User: How can a nanobody grip a largely helical surface where greasy side chains lie among charged ones?

Model: It has to cover the nonpolar patches while leaving the charges with partners or access to water. That is the problem posed by this gamma-butyrobetaine hydroxylase-like N-terminal domain-containing protein from unclassified Chloroflexota. All structures and binding effects here are computed estimates, untested by experiment.

User: These are the sequences, numbered sequentially along each chain, without an antibody numbering scheme.

Target: MHADRGAGTLEIEWPDGHRTVYDAPTLRWLCPCASCRGEAGMPGWLDSNPTLTPEQTRLVDAVLVGSYALCPTWADGHHTGIYPFERLREACPCPEDVARRAAAAEGGRR

Starting nanobody: QVQLVESGGGLVQVGGSLRLSCVVSGSVHLLLELGWYRQAPGKRREMVADIYIGGTTDYAGSVKGRFTISRDNAKKTSYLQMNNVKPEDTGVYYCRLYNFETYWGQGTQVTVSS

The two are predicted to dock like this:
Amino acid sequence: MHADRGAGTLEIEWPDGHRTVYDAPTLRWLCPCASCRGEAGMPGWLDSNPTLTPEQTRLVDAVLVGSYALCPTWADGHHTGIYPFERLREACPCPEDVARRAAAAEGGRR
Amino acid sequence: QVQLVESGGGLVQVGGSLRLSCVVSGSVHLLLELGWYRQAPGKRREMVADIYIGGTTDYAGSVKGRFTISRDNAKKTSYLQMNNVKPEDTGVYYCRLYNFETYWGQGTQVTVSS
């Protein structure tokens, strides 16, 4: 896969040629770190659905963690999120993937 | 448990306006995607609009320029503003939530009369 930072976006091209684009605010909301999403039953600060500041949603950098994840750095200094590529692929916001998720739930969710 | 409750449906005249609301309740924190789908009798459920937690929206071509989706994260609510409605907008409107699992509301009826 290949990842590239754009103007307020993160673009990932997967080995099969699929292309995922995240806007920076969405990517910040996806942060899986303990501070943002909690651990061991303790809630994270994002669980209250706070209003994010421009600095909290401005992507400054993104680096690879091994071959399995990305670590973004945000303008507010936050840099503790390790985003597995598998999770980034699963949540792809493209219309095709949104439709697939909606159709699968209709057929499989009771 | 997670519940999605739609409101605001009803009868509206052709060319009129209607606003739908969907409130998400229960033990869910990440409201990654909120959307509206609709189903007319004898037809498949179709996407109307989606809004992502970061604010990006997407619309079915048949509603572009007439409908607007929005969300209020603090209230865990999505809205569908339906303007200049047409007879083909008649159907049951369903709210959808995705947070790595998909949830659907029970639906609210919208009927466009001439």

Each trial alters the nanobody and is compared with the best design so far. What do G54E and Y98L do?

Model: In CDR2, the backbone of G54 hydrogen-bonds to target T26, while Y98 in CDR3 rests against target R101. The variant ranks far lower. No reliable pose emerges, so the contacts cannot show which replacement is responsible.

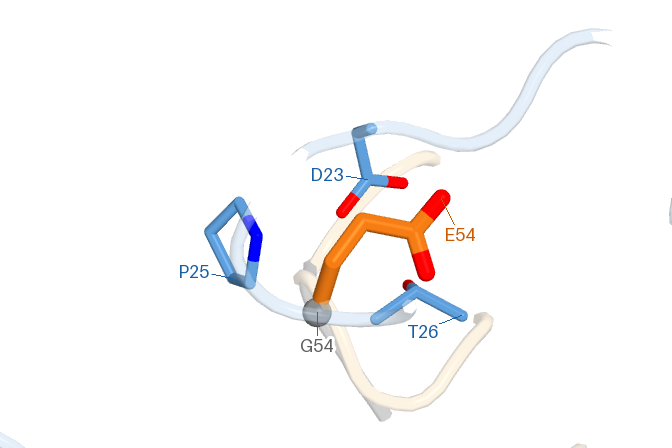
G54E overlaid on the earlier pose near target D23, P25 and T26, with the old side chain gray, the new one orange and target residues blue. Here and below, any dashes link polar atoms that lie close in one sampled model; only those that persist from model to model count as bonds in the text.

User: What about E33G with I53L?

Model: E33 in CDR1 forms a salt bridge with target R101, and I53 in CDR2 lies against target T26 and W29. This pair is predicted to diminish binding sharply. Its placement is uncertain, and either the missing charge or the differently branched side chain could matter.

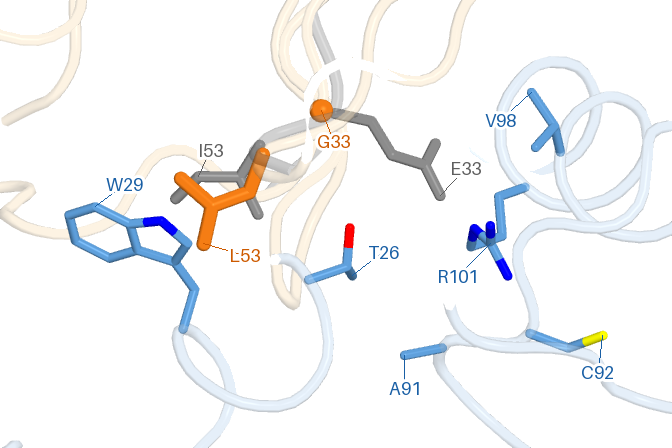
I53L and E33G overlaid on the earlier pose, with target T26, W29 and R101.

User: And L32I alone?

Model: L32, in CDR1, touches target L30. The variant is expected to be a stronger binder and becomes the best design so far. I32 meets target A91, while the nanobody's I53 gains contact with target L30. Moving the branch closer to the backbone may seat both loops better on this nonpolar patch.

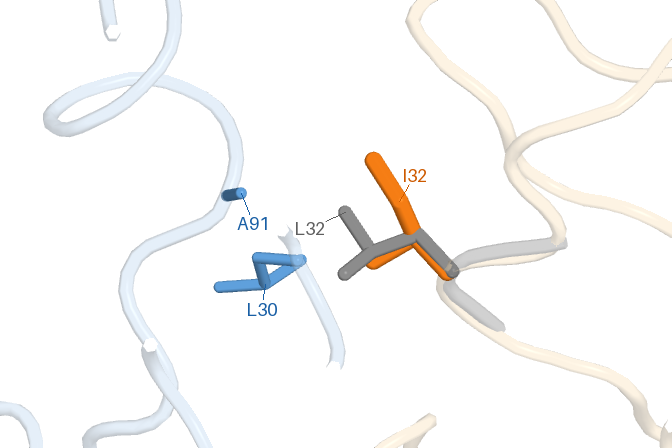
L32I near target L30 and A91, with the old binder overlaid on the new pose.

User: With I32 in place, how do H29W and Y52V fare?

Model: H29 in CDR1 packs against and hydrogen-bonds to target R37. Y52 in CDR2 touches target T26 and P93 and hydrogen-bonds to the backbone of target A91. The combination ranks much lower. The new tryptophan reaches target P43 and D47, but valine finds no lasting contact. Losing hydrogen bonds at both positions is a plausible cause.

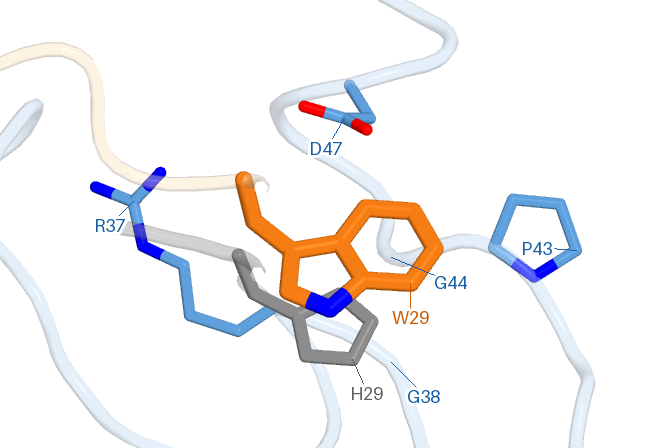
H29W among target R37, P43 and D47.

User: What happens with I53F and Y98N?

Model: I53 now sits on target W29 and L30, and Y98 on target R101. A much weaker binder is expected. With no dependable pose, the added bulk at 53 and the lost ring at 98 both remain suspects.

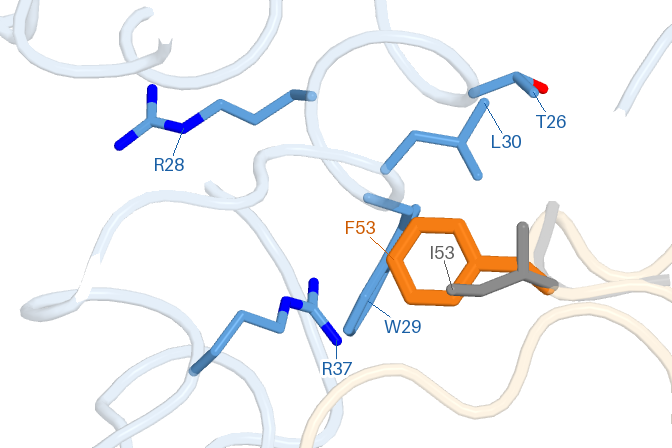
I53F overlaid on the earlier pose beside target W29 and L30.

User: How about I32L with Y98F?

Model: I32 contacts target A91, and Y98 leans on target R101. The variant ranks lower. Both new residues keep those partners, though the nanobody's Y52 loses target T26. Undoing L32I probably contributes, so the cost of removing the tyrosine hydroxyl is unclear.

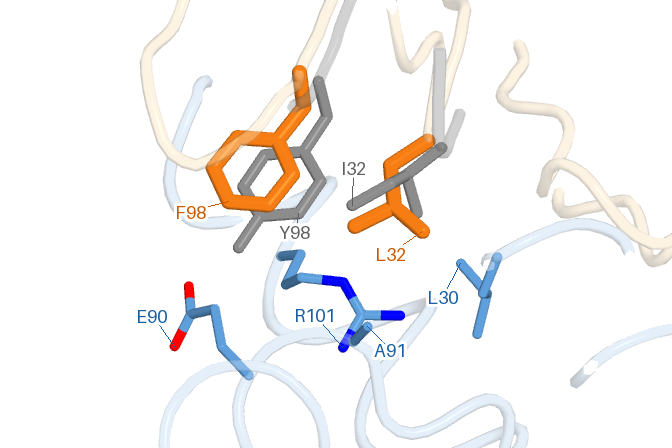
Y98F and I32L with target E90, A91 and R101.

User: What comes of I53S and F100I?

Model: I53 covers target W29 and L30, while F100 in CDR3 spans target R87, E90 and A91. Together they are predicted to diminish binding greatly. The model cannot place this variant reliably. Both replacements shrink nonpolar surface, which may leave too little to bury.

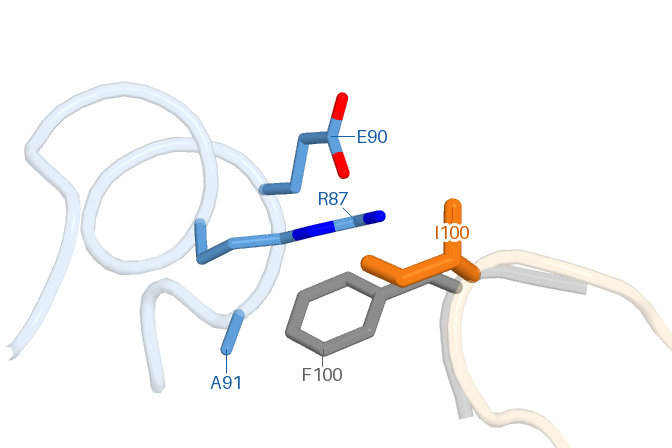
F100I overlaid on the earlier pose near target R87, E90 and A91.

User: And if F100I is paired with Y52V?

Model: That replaces two rings: Y52, against target T26, P93 and the A91 backbone, and F100, against target R87, E90 and A91. This design ranks far lower. The pose shifts, with V52 only grazing target T26 and I100 only grazing target R87. The shorter side chains probably lack the necessary reach.

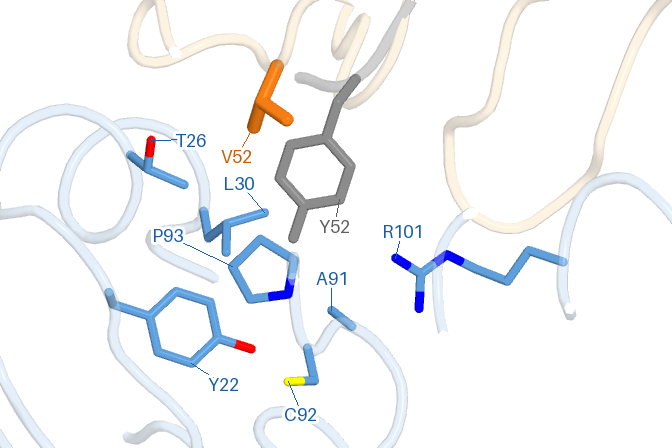
Y52V near target T26, A91 and P93.

User: What does Y98T do by itself?

Model: It removes the ring lying against target R101. The result is expected to be a far weaker binder. No trustworthy pose remains, but the replacement is isolated, which suggests that the ring matters. Aromatic faces pair well with arginine, and threonine has none.

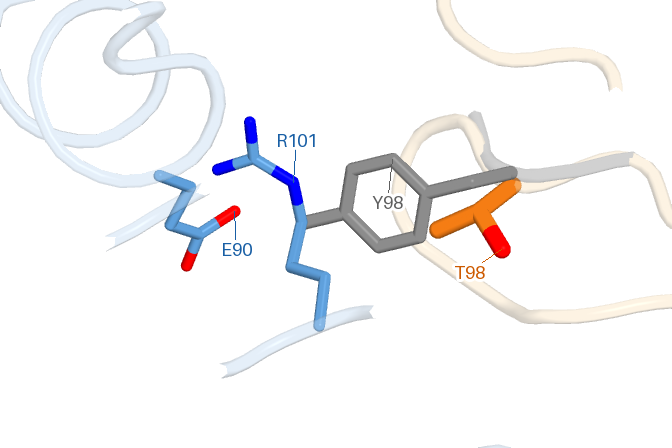
Y98T overlaid on the earlier pose beside target E90 and R101.

User: What about L30P with E33S?

Model: The nanobody's L30, in CDR1, touches target L30 and R37, and E33 has its salt bridge to target R101. The pair is predicted to boost binding, and both are carried forward. P30 retains target L30, while S33 just brushes target R101. The nanobody's H29 trades its backbone bond to target R37 for one to the target W29 backbone and contact with target L46. Proline may steady the loop, although neither replacement can be credited alone. The salt bridge appears dispensable here.

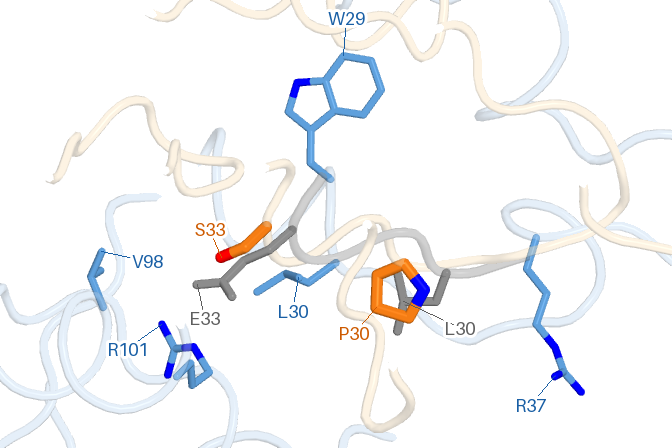
L30P and E33S with target L30, R37 and R101.

User: On that background, how does I53F alone fare?

Model: I53 still rests on target W29 and L30. The variant ranks much lower and has no convincing pose. Phenylalanine is also hydrophobic, so shape is the likelier issue.

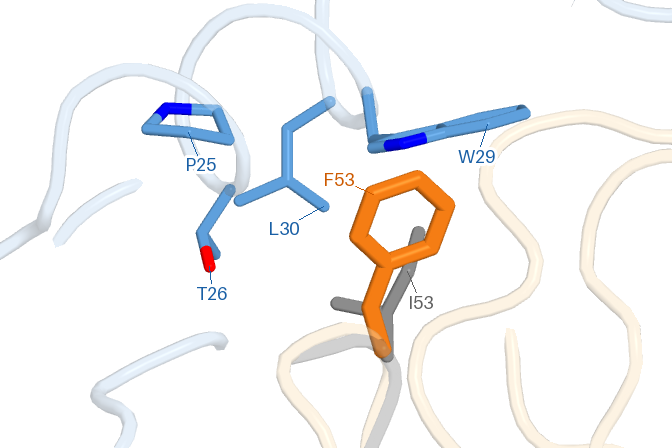
I53F overlaid on the earlier pose near target T26, W29 and L30.

User: What do Y52H and D58G do?

Model: Y52 contacts target T26, A91, C92, P93 and V98, hydrogen-bonding to the A91 backbone. D58, also in CDR2, touches target A99. This variant is expected to be a much stronger binder and becomes the best design so far. H52 keeps the hydrogen bond and target P93, G58 skims target V98, and the nanobody's H29 now engages target D47. A smaller ring that still donates a hydrogen bond may fit better, or removing aspartate may spare the cost of burying a charge.

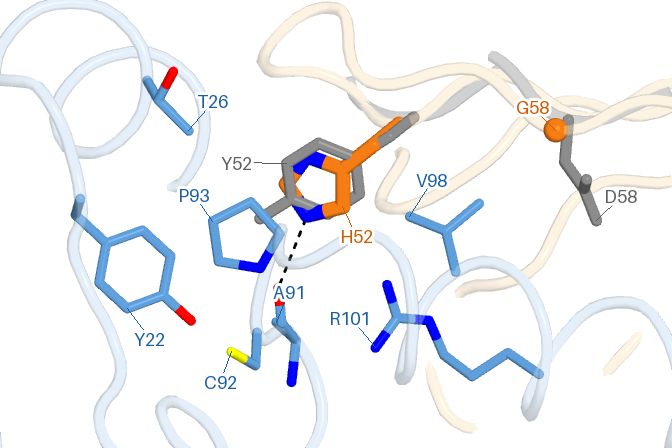
Y52H and D58G with target A91, P93 and V98.

User: How does G54R compare with that design?

Model: G54 makes only glancing contact with target T26. The replacement is predicted to diminish binding steeply. Arginine reaches target T26 and P93, but the nanobody's I53 loses target L30 and its H29 loses target D47. A long side chain here may displace the loops, which would also fit the trial containing G54E.

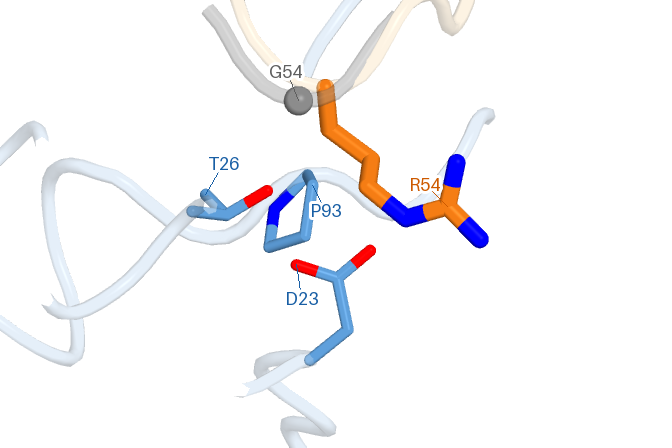
G54R near target D23, T26 and P93.

User: And P30F?

Model: The nanobody's P30 sits against target L30. Phenylalanine ranks lower. It keeps that contact and adds target R87, yet the nanobody's H29 leaves target L46 and D47. Proline's value may lie in shaping the loop.

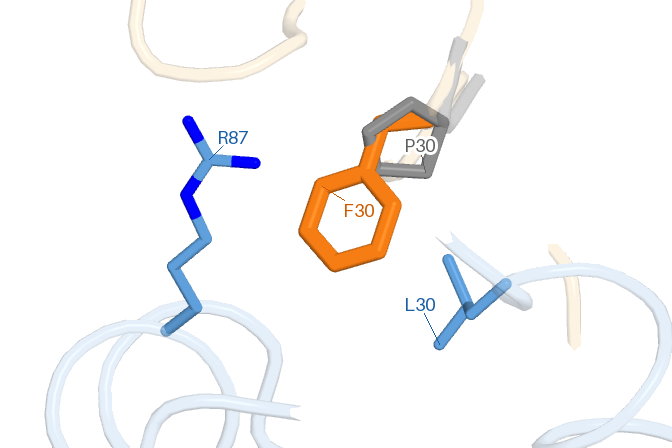
P30F with target L30 and R87.

User: What about G26E with T56D?

Model: G26 in CDR1 lightly touches target D47. T56 in CDR2 hydrogen-bonds to the target P93 backbone and lies on target P95 and V98. A far weaker binder is expected. E26 has no stable partner, D56 only packs against target P93, and the nanobody's H29 loses target D47. Glutamate may be repelled by that aspartate, while the carboxylate at 56 cannot donate threonine's hydrogen bond.

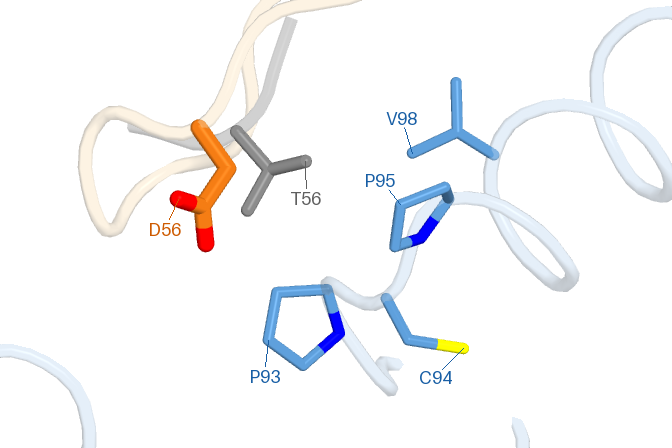
T56D beside target P93, P95 and V98.

User: What does S33N do?

Model: S33 scarcely reaches target R101. The variant ranks far lower. Asparagine makes the same marginal contact, so the contacts do not explain the drop.

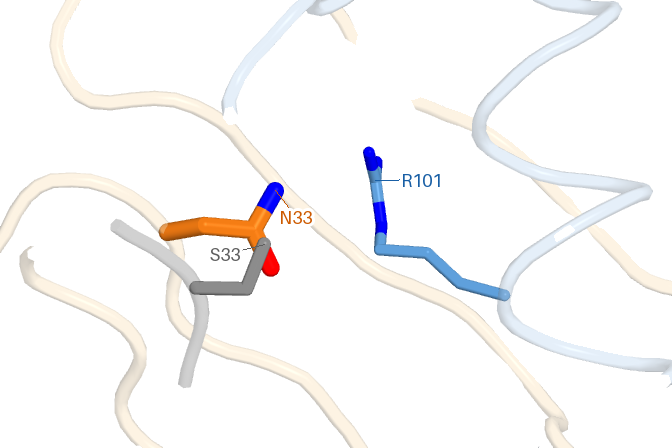
S33N near target R101.

User: And I53P?

Model: It replaces the isoleucine on target W29 and L30, and is predicted to diminish binding severely. The pose is unresolved. Proline may distort CDR2 as well as covering less of the patch.

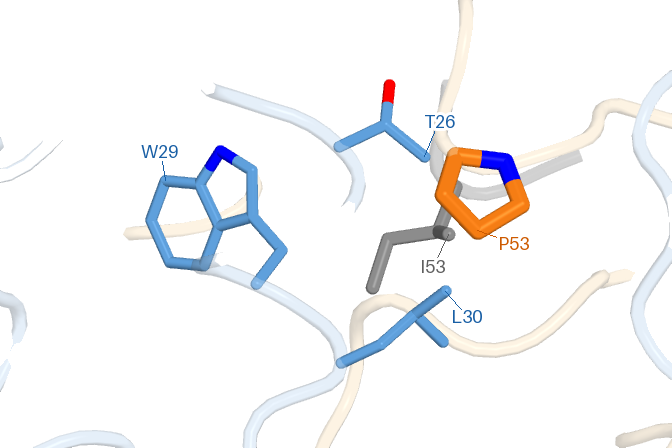
I53P overlaid on the earlier pose near target T26, W29 and L30.

User: How do P30T and G58A fare?

Model: The nanobody's P30 contacts target L30, and G58 lies at the edge of target V98. This is expected to be a weaker binder. T30 keeps target L30 and A58 meets target A99, but the nanobody's H29 swaps target D47 for hydrogen bonds to target R37. That resembles P30F and hints again at loop shape, though alanine may contribute.

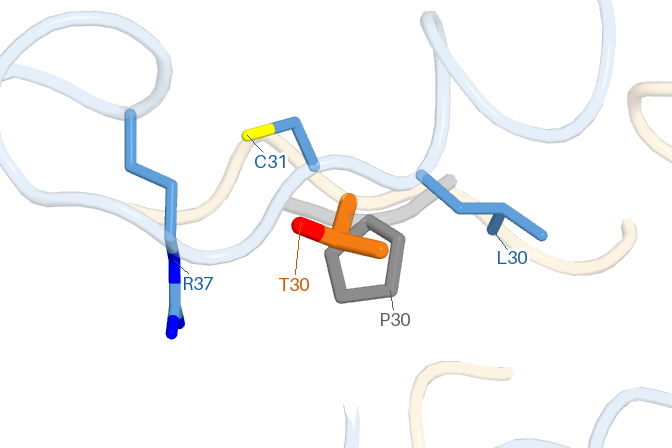
P30T with target L30, C31 and R37.

User: What happens with I53Y?

Model: The starting point is again isoleucine against target W29 and L30. Tyrosine ranks much lower. It packs against and hydrogen-bonds to target W29 but gives up target L30, while the nanobody's I32 loses target A91 and its H29 loses target D47. One new hydrogen bond apparently cannot make up for the disturbed fit.

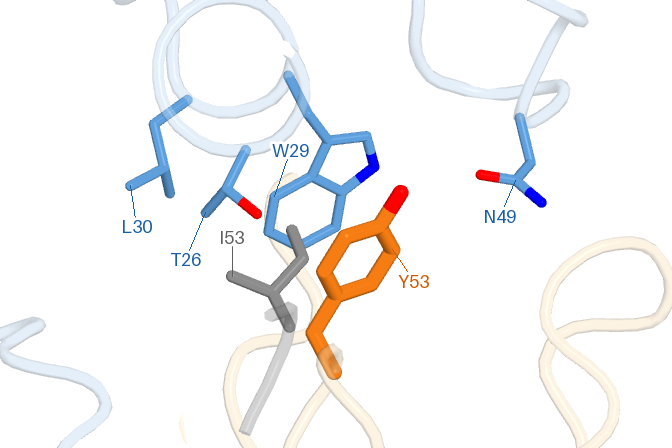
I53Y among target T26, W29, L30 and N49.

User: Which design is best overall?

Model: The one carrying L30P, L32I, E33S, Y52H and D58G. It ranks far higher than the starting nanobody, and its interface is predicted with confidence.

Final nanobody: QVQLVESGGGLVQVGGSLRLSCVVSGSVHPLISLGWYRQAPGKRREMVADIHIGGTTGYAGSVKGRFTISRDNAKKTSYLQMNNVKPEDTGVYYCRLYNFETYWGQGTQVTVSS

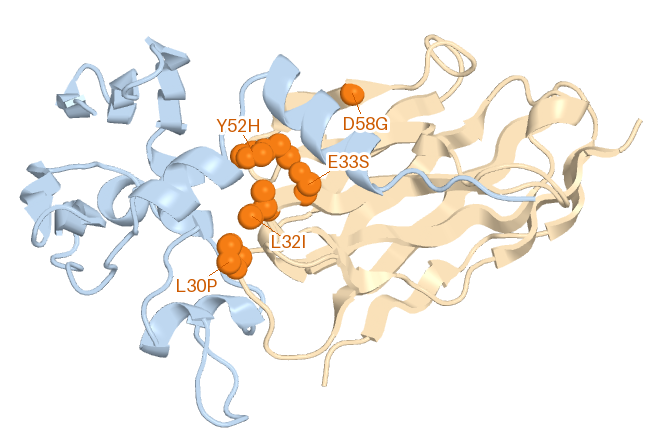
The whole final complex, with the target pale blue, the binder pale orange and side chains that differ from the start as orange spheres.

User: So what does this target want from a binder?

Model: The predictions favor compact nonpolar side chains over target W29, L30 and A91: proline at nanobody position 30 and isoleucines at 32 and 53. Position 53 looks especially selective, since phenylalanine, tyrosine and proline each rank far lower on their own.

They also favor aromatic rings against the charged helical surface, with the nanobody's Y98 on target E90 and R101 and its F100 on target R87 and E90. Hydrogen-bond donors suit the exposed backbone, where the nanobody's H52 meets target A91 and its T56 meets target P93. The nanobody's H29 bonds to target D47, a contact lost in several lower-ranking variants. Framework residues, including Y37, R45 and M47, cover target A102 to G107, though no trial tests them.

In the nanobody, the predictions favor keeping serine at 33 and glycine at 54 and 58, with 58 supported only by paired replacements. They argue against long side chains at 54, asparagine at 33, combined acidic replacements at 26 and 56, and trading the rings at 52, 98 and 100 for smaller nonaromatic groups.